Target, a bacterial DUF3224 domain-containing protein: MKATGTFELTAFDPTDLQPQPPIATALPVGVTLMTKEYAGEITGRSATLFTAAFDIAGGAGTYIAMESFEGALHGKAGAFNFVHSATTAGTDRTDEFFHIVPASGTADLAGITGTGALSVDATGTHHIWFEYELP

Starting minibinder: MTKEELVKELVEEIREIMKRKNPSESKVIDKQLDRLETVVMEKSSTPTIRRRLWFLRILMVFFGAQSERITELLKELIKLI

A model of the two together, with the target as the first chain:
Amino acid sequence: MKATGTFELTAFDPTDLQPQPPIATALPVGVTLMTKEYAGEITGRSATLFTAAFDIAGGAGTYIAMESFEGALHGKAGAFNFVHSATTAGTDRTDEFFHIVPASGTADLAGITGTGALSVDATGTHHIWFEYELP
Amino acid sequence: MTKEELVKELVEEIREIMKRKNPSESKVIDKQLDRLETVVMEKSSTPTIRRRLWFLRILMVFFGAQSERITELLKELIKLI
């Protein structure tokens, strides 16, 4: 099954978290917390733990995000985790990874598995889709 | 023109562009731009200012619409800091 939607960032909250012990590399590491609100065939909200190694001058790096989602897919209500990452050289996304975390589903989404993707279009709209299975 | 005045001008241009291109996230973006201006106007250490700019750049690169002008303005900000 494929659920499609959009989301908006509703919060972006930098933290002081960094790898310990401190190790200097060419790309500083940082962690931010985010919240998102979803619309379309995906409705609800998520909380995101976003970690990146990233260069401010080039706008290049890699991120990984772990999310807790609560809401509905095609009207089936529940919660689950999903994880995603991408690499950029400044304007692109490569080496993309997006998975629903197995065993994380609750309620009507219990047993959910699958993949997905996300993108930002030319108008700044965030698109997201889950390609998922239920038992 | 002082560094602080130049930063303020660049931040205002970014703010105006983002209101047009990413209106749904403009509140989140405005908050990060305000934090950057604050640390610059308070004459915070270079590492403190660069860390604020780091998070702003993350937000723009991964969650903003692609824009050559925003990229140019961010690069100018980086040079001033």

Every structure here, and every gain, loss or tie in binding, is computed rather than measured.

## Trial 1: W54R

Problem: Binder W54, in helix 3, lies against target P28, V29, G30, A52, F54 and I56. What is W54R's predicted effect on binding?

Solution: Negative. Arginine keeps only target I56. The lost packing probably outweighs a new salt bridge from binder R51 to target D16 in this design.

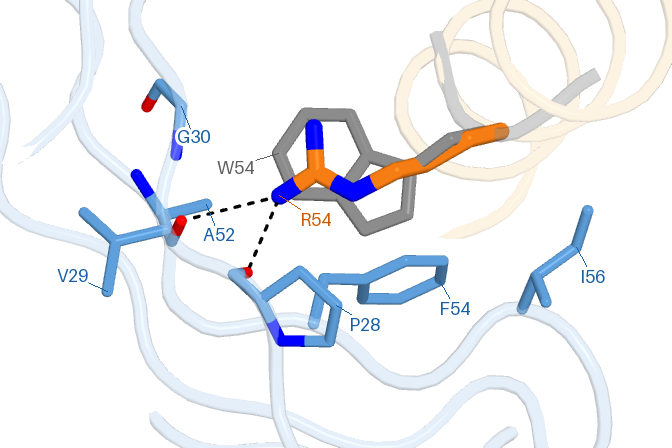
W54R is shown with target P28, F54 and I56 (old side chain gray, new orange, target blue). Here and below, any dashes link polar atoms that lie close in one sampled model; the text goes by what most predictions agree on, which may be fewer bonds.

## Trial 2: Q66N

Problem: Binder loop residue Q66 grazes target G90 and T91. Is predicted binding preserved with Q66N?

Solution: Yes, essentially. The shorter amide makes no lasting contact, suggesting that the glancing touch matters little. The starting design remains the incumbent, the best so far.

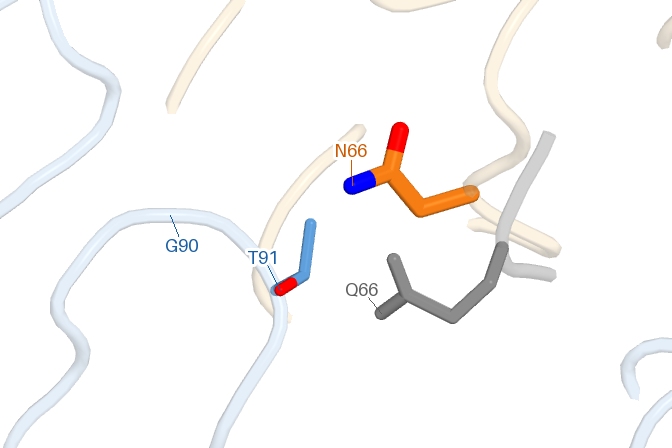
Q66N is shown with target G90 and T91.

## Trial 3: F63M

Problem: Binder F63, in helix 3, presses against target L9, M34, F50 and H126. Would the F63M variant be expected to lose grip?

Solution: No, its predicted grip tightens, and it becomes the incumbent. Methionine only brushes target L9, V120 and H126, while binder F62 gains target F7. A slimmer side chain may let that neighboring ring settle better.

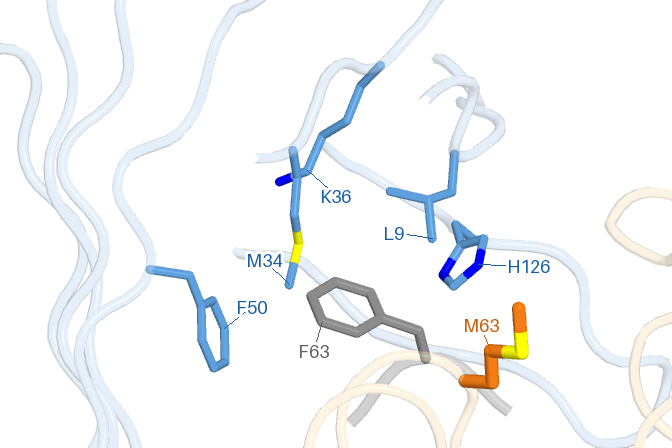
F63M is shown with target L9, M34, F50 and H126.

## Trial 4: M63L

Problem: Binder M63 skims target L9, V120 and H126. Is M63L predicted to be better, worse or equivalent?

Solution: Equivalent, so methionine stays. Leucine lightly touches target V120 and H126; either medium-sized hydrophobic residue seems to fit.

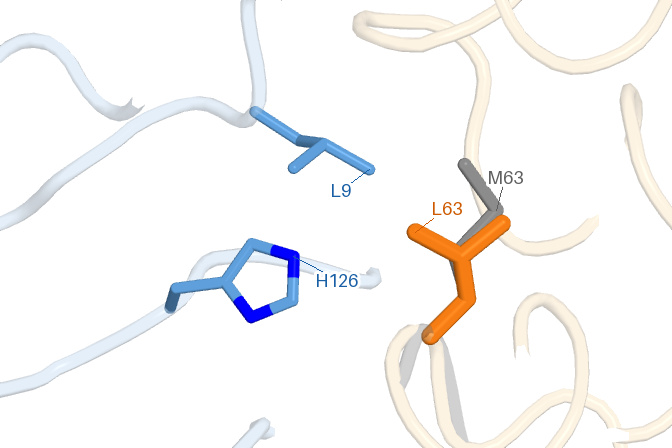
M63L is shown with target L9 and H126.

## Trial 5: L53K+F55R

Problem: In binder helix 3, L53 meets target I56 and F55 meets target P14. What is the predicted effect of L53K+F55R?

Solution: Strongly negative. The binder can no longer be placed reliably on the target. Charges probably suit these nonpolar contacts poorly, though neither edit can be blamed alone.

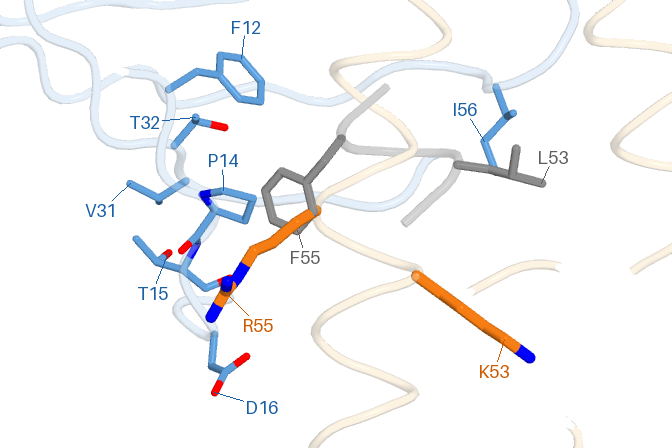
L53K+F55R is overlaid on the incumbent's pose, with target F12, P14 and I56.

## Trial 6: W54D+T71F

Problem: Binder W54 covers target P28, V29, G30, A52 and I56; binder T71, in helix 4, grazes target A57. Does predicted binding survive W54D+T71F?

Solution: No, it falls sharply. Phenylalanine reaches target A57 and G90, but aspartate retains only I56. Trading a broad ring for a small charge is a plausible cause, though not an isolated one.

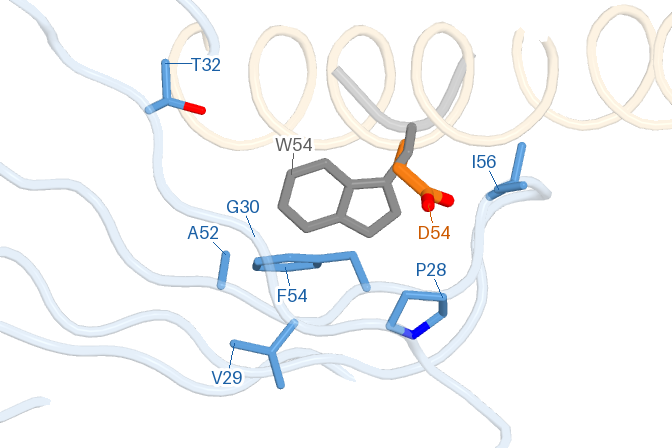
W54D is shown with target P28, A52 and I56.

## Trial 7: T71Q+L74V

Problem: In binder helix 4, T71 brushes target A57 and L74 rests against it. Would T71Q+L74V loosen the modelled grip?

Solution: No, it tightens, and both edits join the incumbent. Valine meets target I56, while glutamine has no stable partner. Farther away, binder K21 gains target G124, and binder S24 and E25 engage target E8. The pair may subtly reseat the binder.

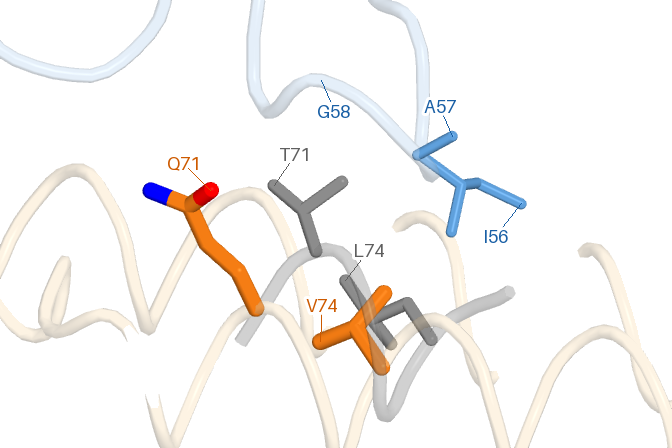
T71Q+L74V is shown with target I56, A57 and G58.

## Trial 8: V28H+E68P

Problem: Binder V28, in helix 2, contacts target L9, T10 and A11; binder E68, in helix 4, has no lasting target contact. Is V28H+E68P computed to be better, worse or equivalent?

Solution: Equivalent, and neither edit is kept. Histidine adds a hydrogen bond to target L9's backbone, perhaps offset by binder Q32 losing its bond to target F12.

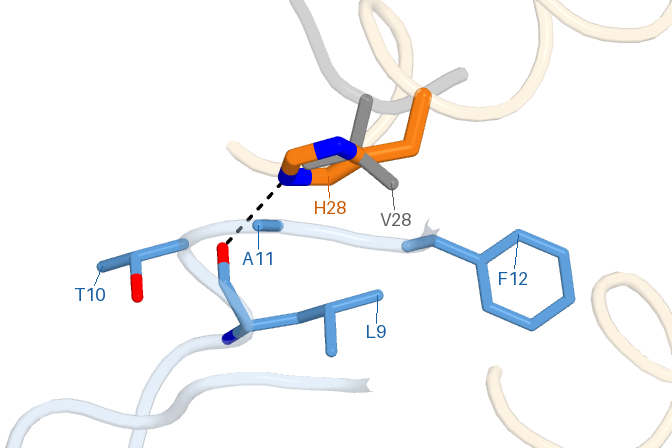
V28H is shown with target L9, T10, A11 and F12.

## Trial 9: K31M+M63F

Problem: Binder K31, in helix 2, forms a salt bridge with target D13; binder M63 skims target L9, V120 and H126. How does K31M+M63F affect predicted binding?

Solution: Negatively. The salt bridge disappears. Phenylalanine packs against target L9, M34, F50 and H126, but binder K21 and N22 release the target's A122–G124 loop. Either edit could contribute.

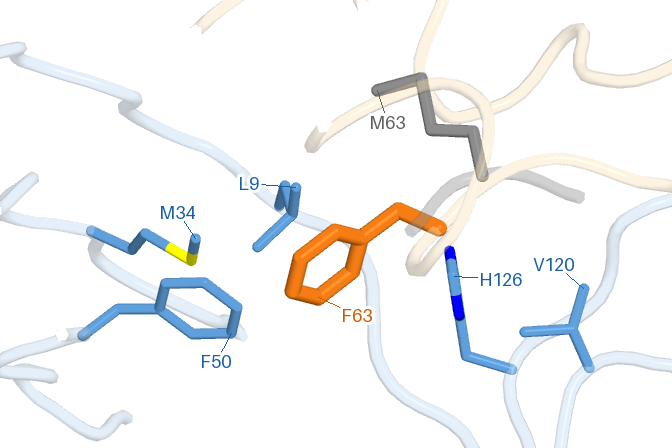
M63F is shown with target L9, M34, F50 and H126.

## Trial 10: W54R

Problem: In the current incumbent, W54 spans target P28, V29, G30, A52, F54 and I56. Is predicted binding preserved with W54R here?

Solution: Yes, essentially, though tryptophan stays. Arginine now holds target P28 as well as I56, which may soften the loss. Binder R51 bridges to target D16, but it also does so in trial 1, so that cannot explain the difference.

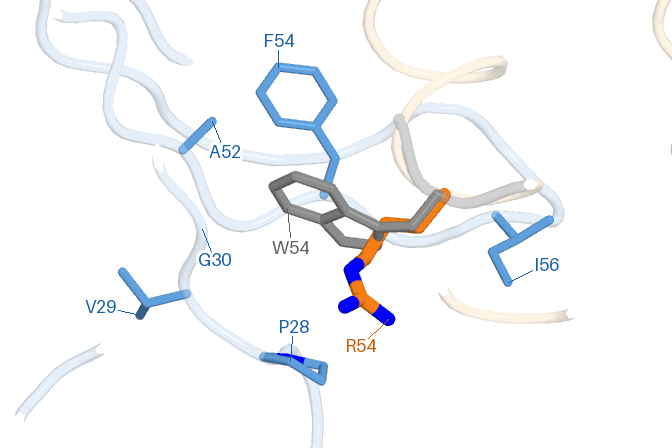
W54R is shown with target P28, F54 and I56.

## Trial 11: I58V

Problem: Binder I58, in helix 3, nestles among target F12, F50 and F54. Would the I58V variant be expected to lose grip?

Solution: No, its predicted grip stays about the same. Valine reaches the same rings, so the extra carbon appears dispensable. The incumbent stands.

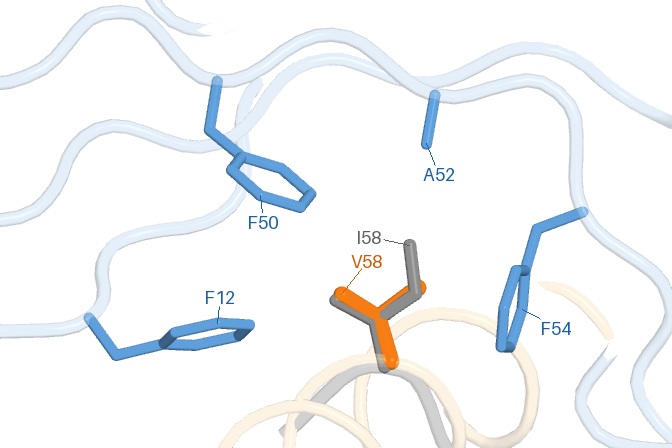
I58V is shown with target F12, F50 and F54.

## Trial 12: S24N+L59A

Problem: Binder loop residue S24 hydrogen-bonds to target E8; binder L59, in helix 3, leans on target F12. Is S24N+L59A predicted to be better, worse or equivalent?

Solution: Far worse. Asparagine merely grazes target E8, and bonds to target A122 and G124 vanish. Alanine still touches target F12 but presumably covers less of it. Each edit's share is unknown.

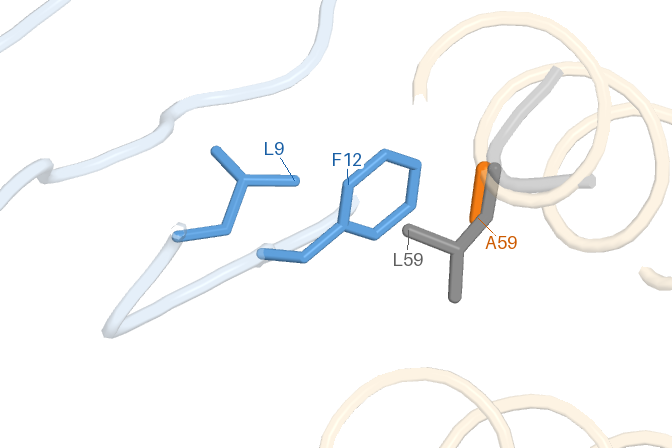
L59A is shown with target L9 and F12.

## Trial 13: F62W

Problem: Binder F62, in helix 3, contacts target F7, L9, M34, K36 and H126. What is F62W's predicted effect?

Solution: Neutral, so phenylalanine stays. Tryptophan exchanges target K36 and H126 for F50, Y63 and L118. This largely hydrophobic patch apparently accepts either ring.

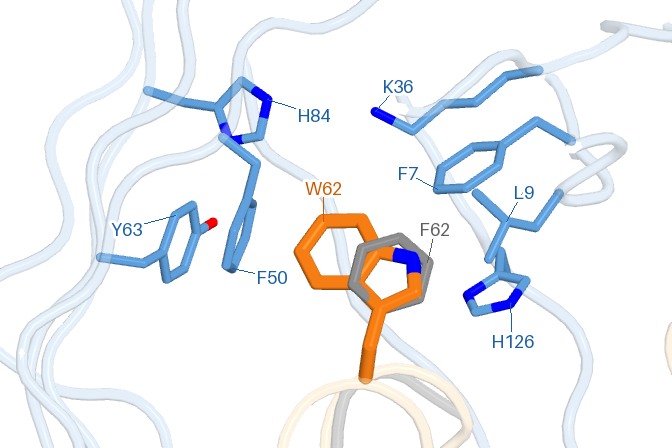
F62W is shown with target F7, L9, F50 and Y63.

## Trial 14: K21A

Problem: Binder K21, in helix 1, hydrogen-bonds to target A122's backbone and touches G124. Is predicted binding preserved with K21A?

Solution: Yes, essentially, and the incumbent stands. Alanine only brushes target T123 and G124, suggesting that the lysine's contacts contribute little by themselves.

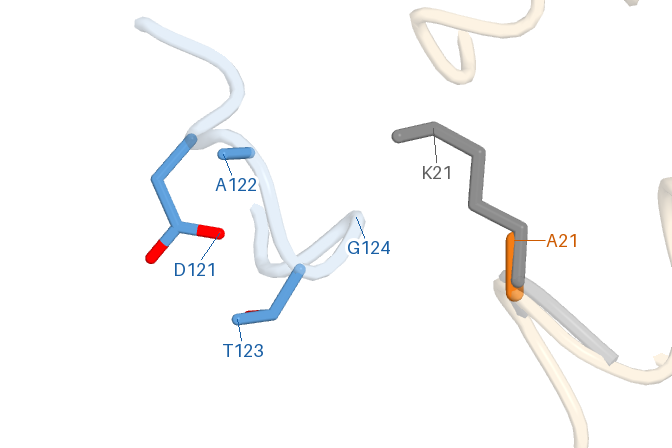
K21A is shown with target A122, T123 and G124.

## Trial 15: M63W

Problem: Binder M63 lightly touches target L9, V120 and H126. Would the M63W variant be expected to lose grip?

Solution: Yes, its predicted grip loosens. Tryptophan packs widely, including against target F7 and L9, which binder F62 loses. The neighboring rings probably compete for one patch.

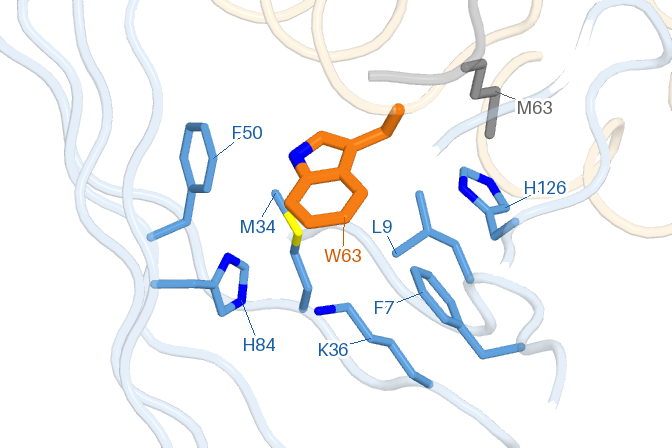
M63W is shown with target F7, L9, M34 and H126.

## Trial 16: R51H+V61L

Problem: In binder helix 3, R51 hydrogen-bonds to target T15's backbone, and V61 meets target F54 and G59. Is R51H+V61L computed to be better, worse or equivalent?

Solution: Worse. Histidine only grazes target T15 and D16, while leucine trades target G59 for T88. Histidine's shorter reach or leucine's added bulk could be responsible.

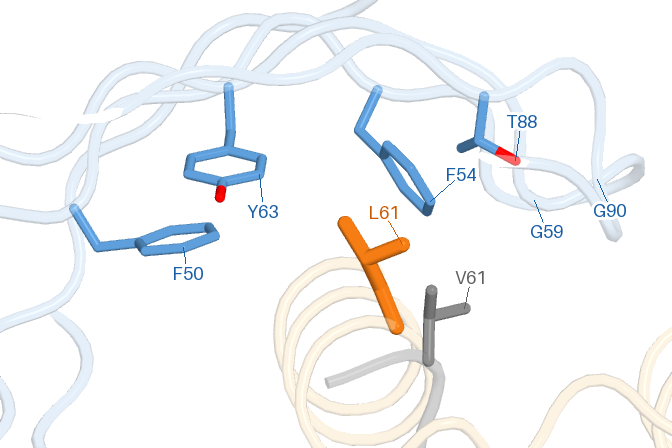
V61L is shown with target F54, G59 and T88.

## Trial 17: M63F

Problem: Binder M63 brushes target L9, V120 and H126. What is the predicted effect of M63F alone?

Solution: Negative. The ring packs against target L9, M34, F50 and H126, but binder K21 and S24 lose their hydrogen bonds to the target. As in trials 3 and 15, aromatic bulk here seems to disturb the surrounding fit.

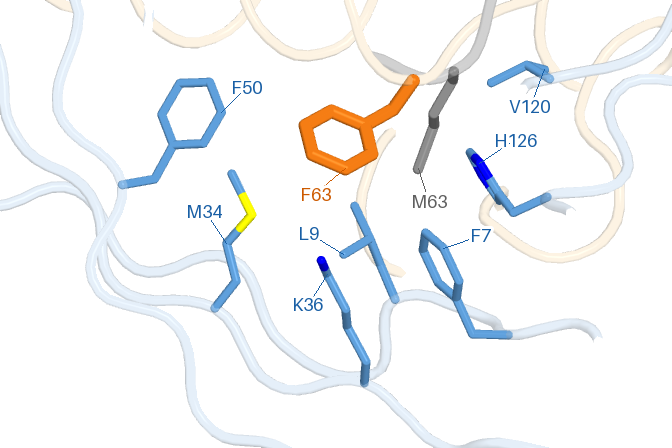
M63F is shown with target L9, M34, F50 and H126.

## Trial 18: E25R

Problem: Binder loop residue E25 lies against target E8 and L9, hydrogen-bonding to L9's backbone and to H126. Is predicted binding preserved with E25R?

Solution: No, it is reduced. Arginine gains a salt bridge with target E8 and keeps H126, but loses L9, while bonds to target A122 and G124 also go. Charge pairing apparently cannot replace the original fit.

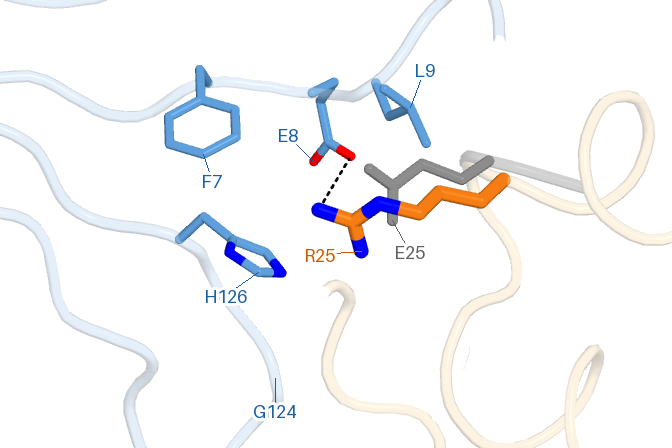
E25R is shown with target E8, L9 and H126.

## Trial 19: E25L+Q32W

Problem: Binder E25 hydrogen-bonds to target L9 and H126; binder Q32, in helix 2, bonds to target F12's backbone and touches P14. Would E25L+Q32W loosen the modelled grip?

Solution: Yes, greatly. Leucine still meets target L9, and tryptophan meets F12 and P14, but those hydrogen bonds disappear. The target's strand probably needs polar partners, though the edits' effects cannot be separated.

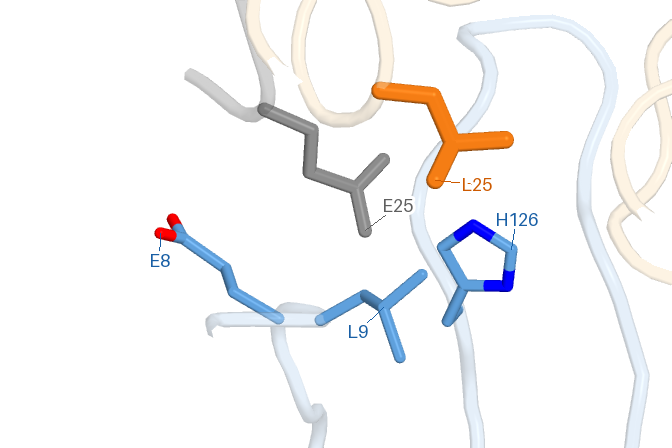
E25L is shown with target E8, L9 and H126.

## What this target wants

The best design carries F63M+T71Q+L74V and is predicted to bind far better than the start: MTKEELVKELVEEIREIMKRKNPSESKVIDKQLDRLETVVMEKSSTPTIRRRLWFLRILMVFMGAQSERIQELVKELIKLI

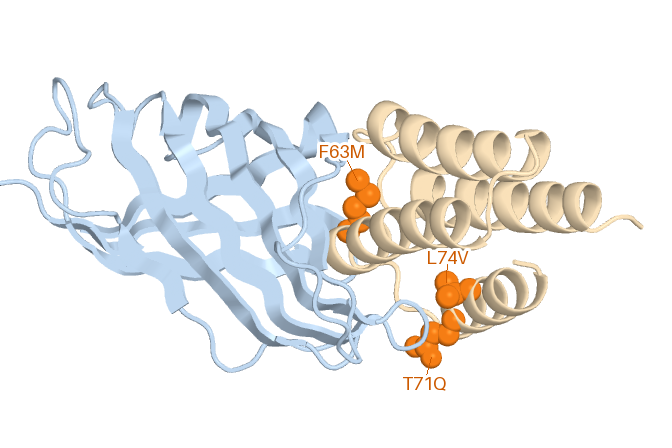
The final complex shows the target in pale blue and the binder in pale orange, with changed side chains as orange spheres.

The predictions favor a hydrophobic face on binder helix 3, with aromatics at 54, 55 and 62 and aliphatic residues at 53, 58, 59 and 61, covering target L9, F12, F50, F54 and I56. Binder position 58 also accepts valine, and 62 tryptophan. Position 63 does best with methionine or leucine, and helix 4 with Q71 and V74 together.

Around that face, they favor keeping the hydrogen bonds of binder S24, E25, Q32 and R51, although only E25 is tested alone. They disfavor aromatics at 63, even with their extra contacts, and generally new charges at 53–55, with arginine at 54 tolerated only in the later design.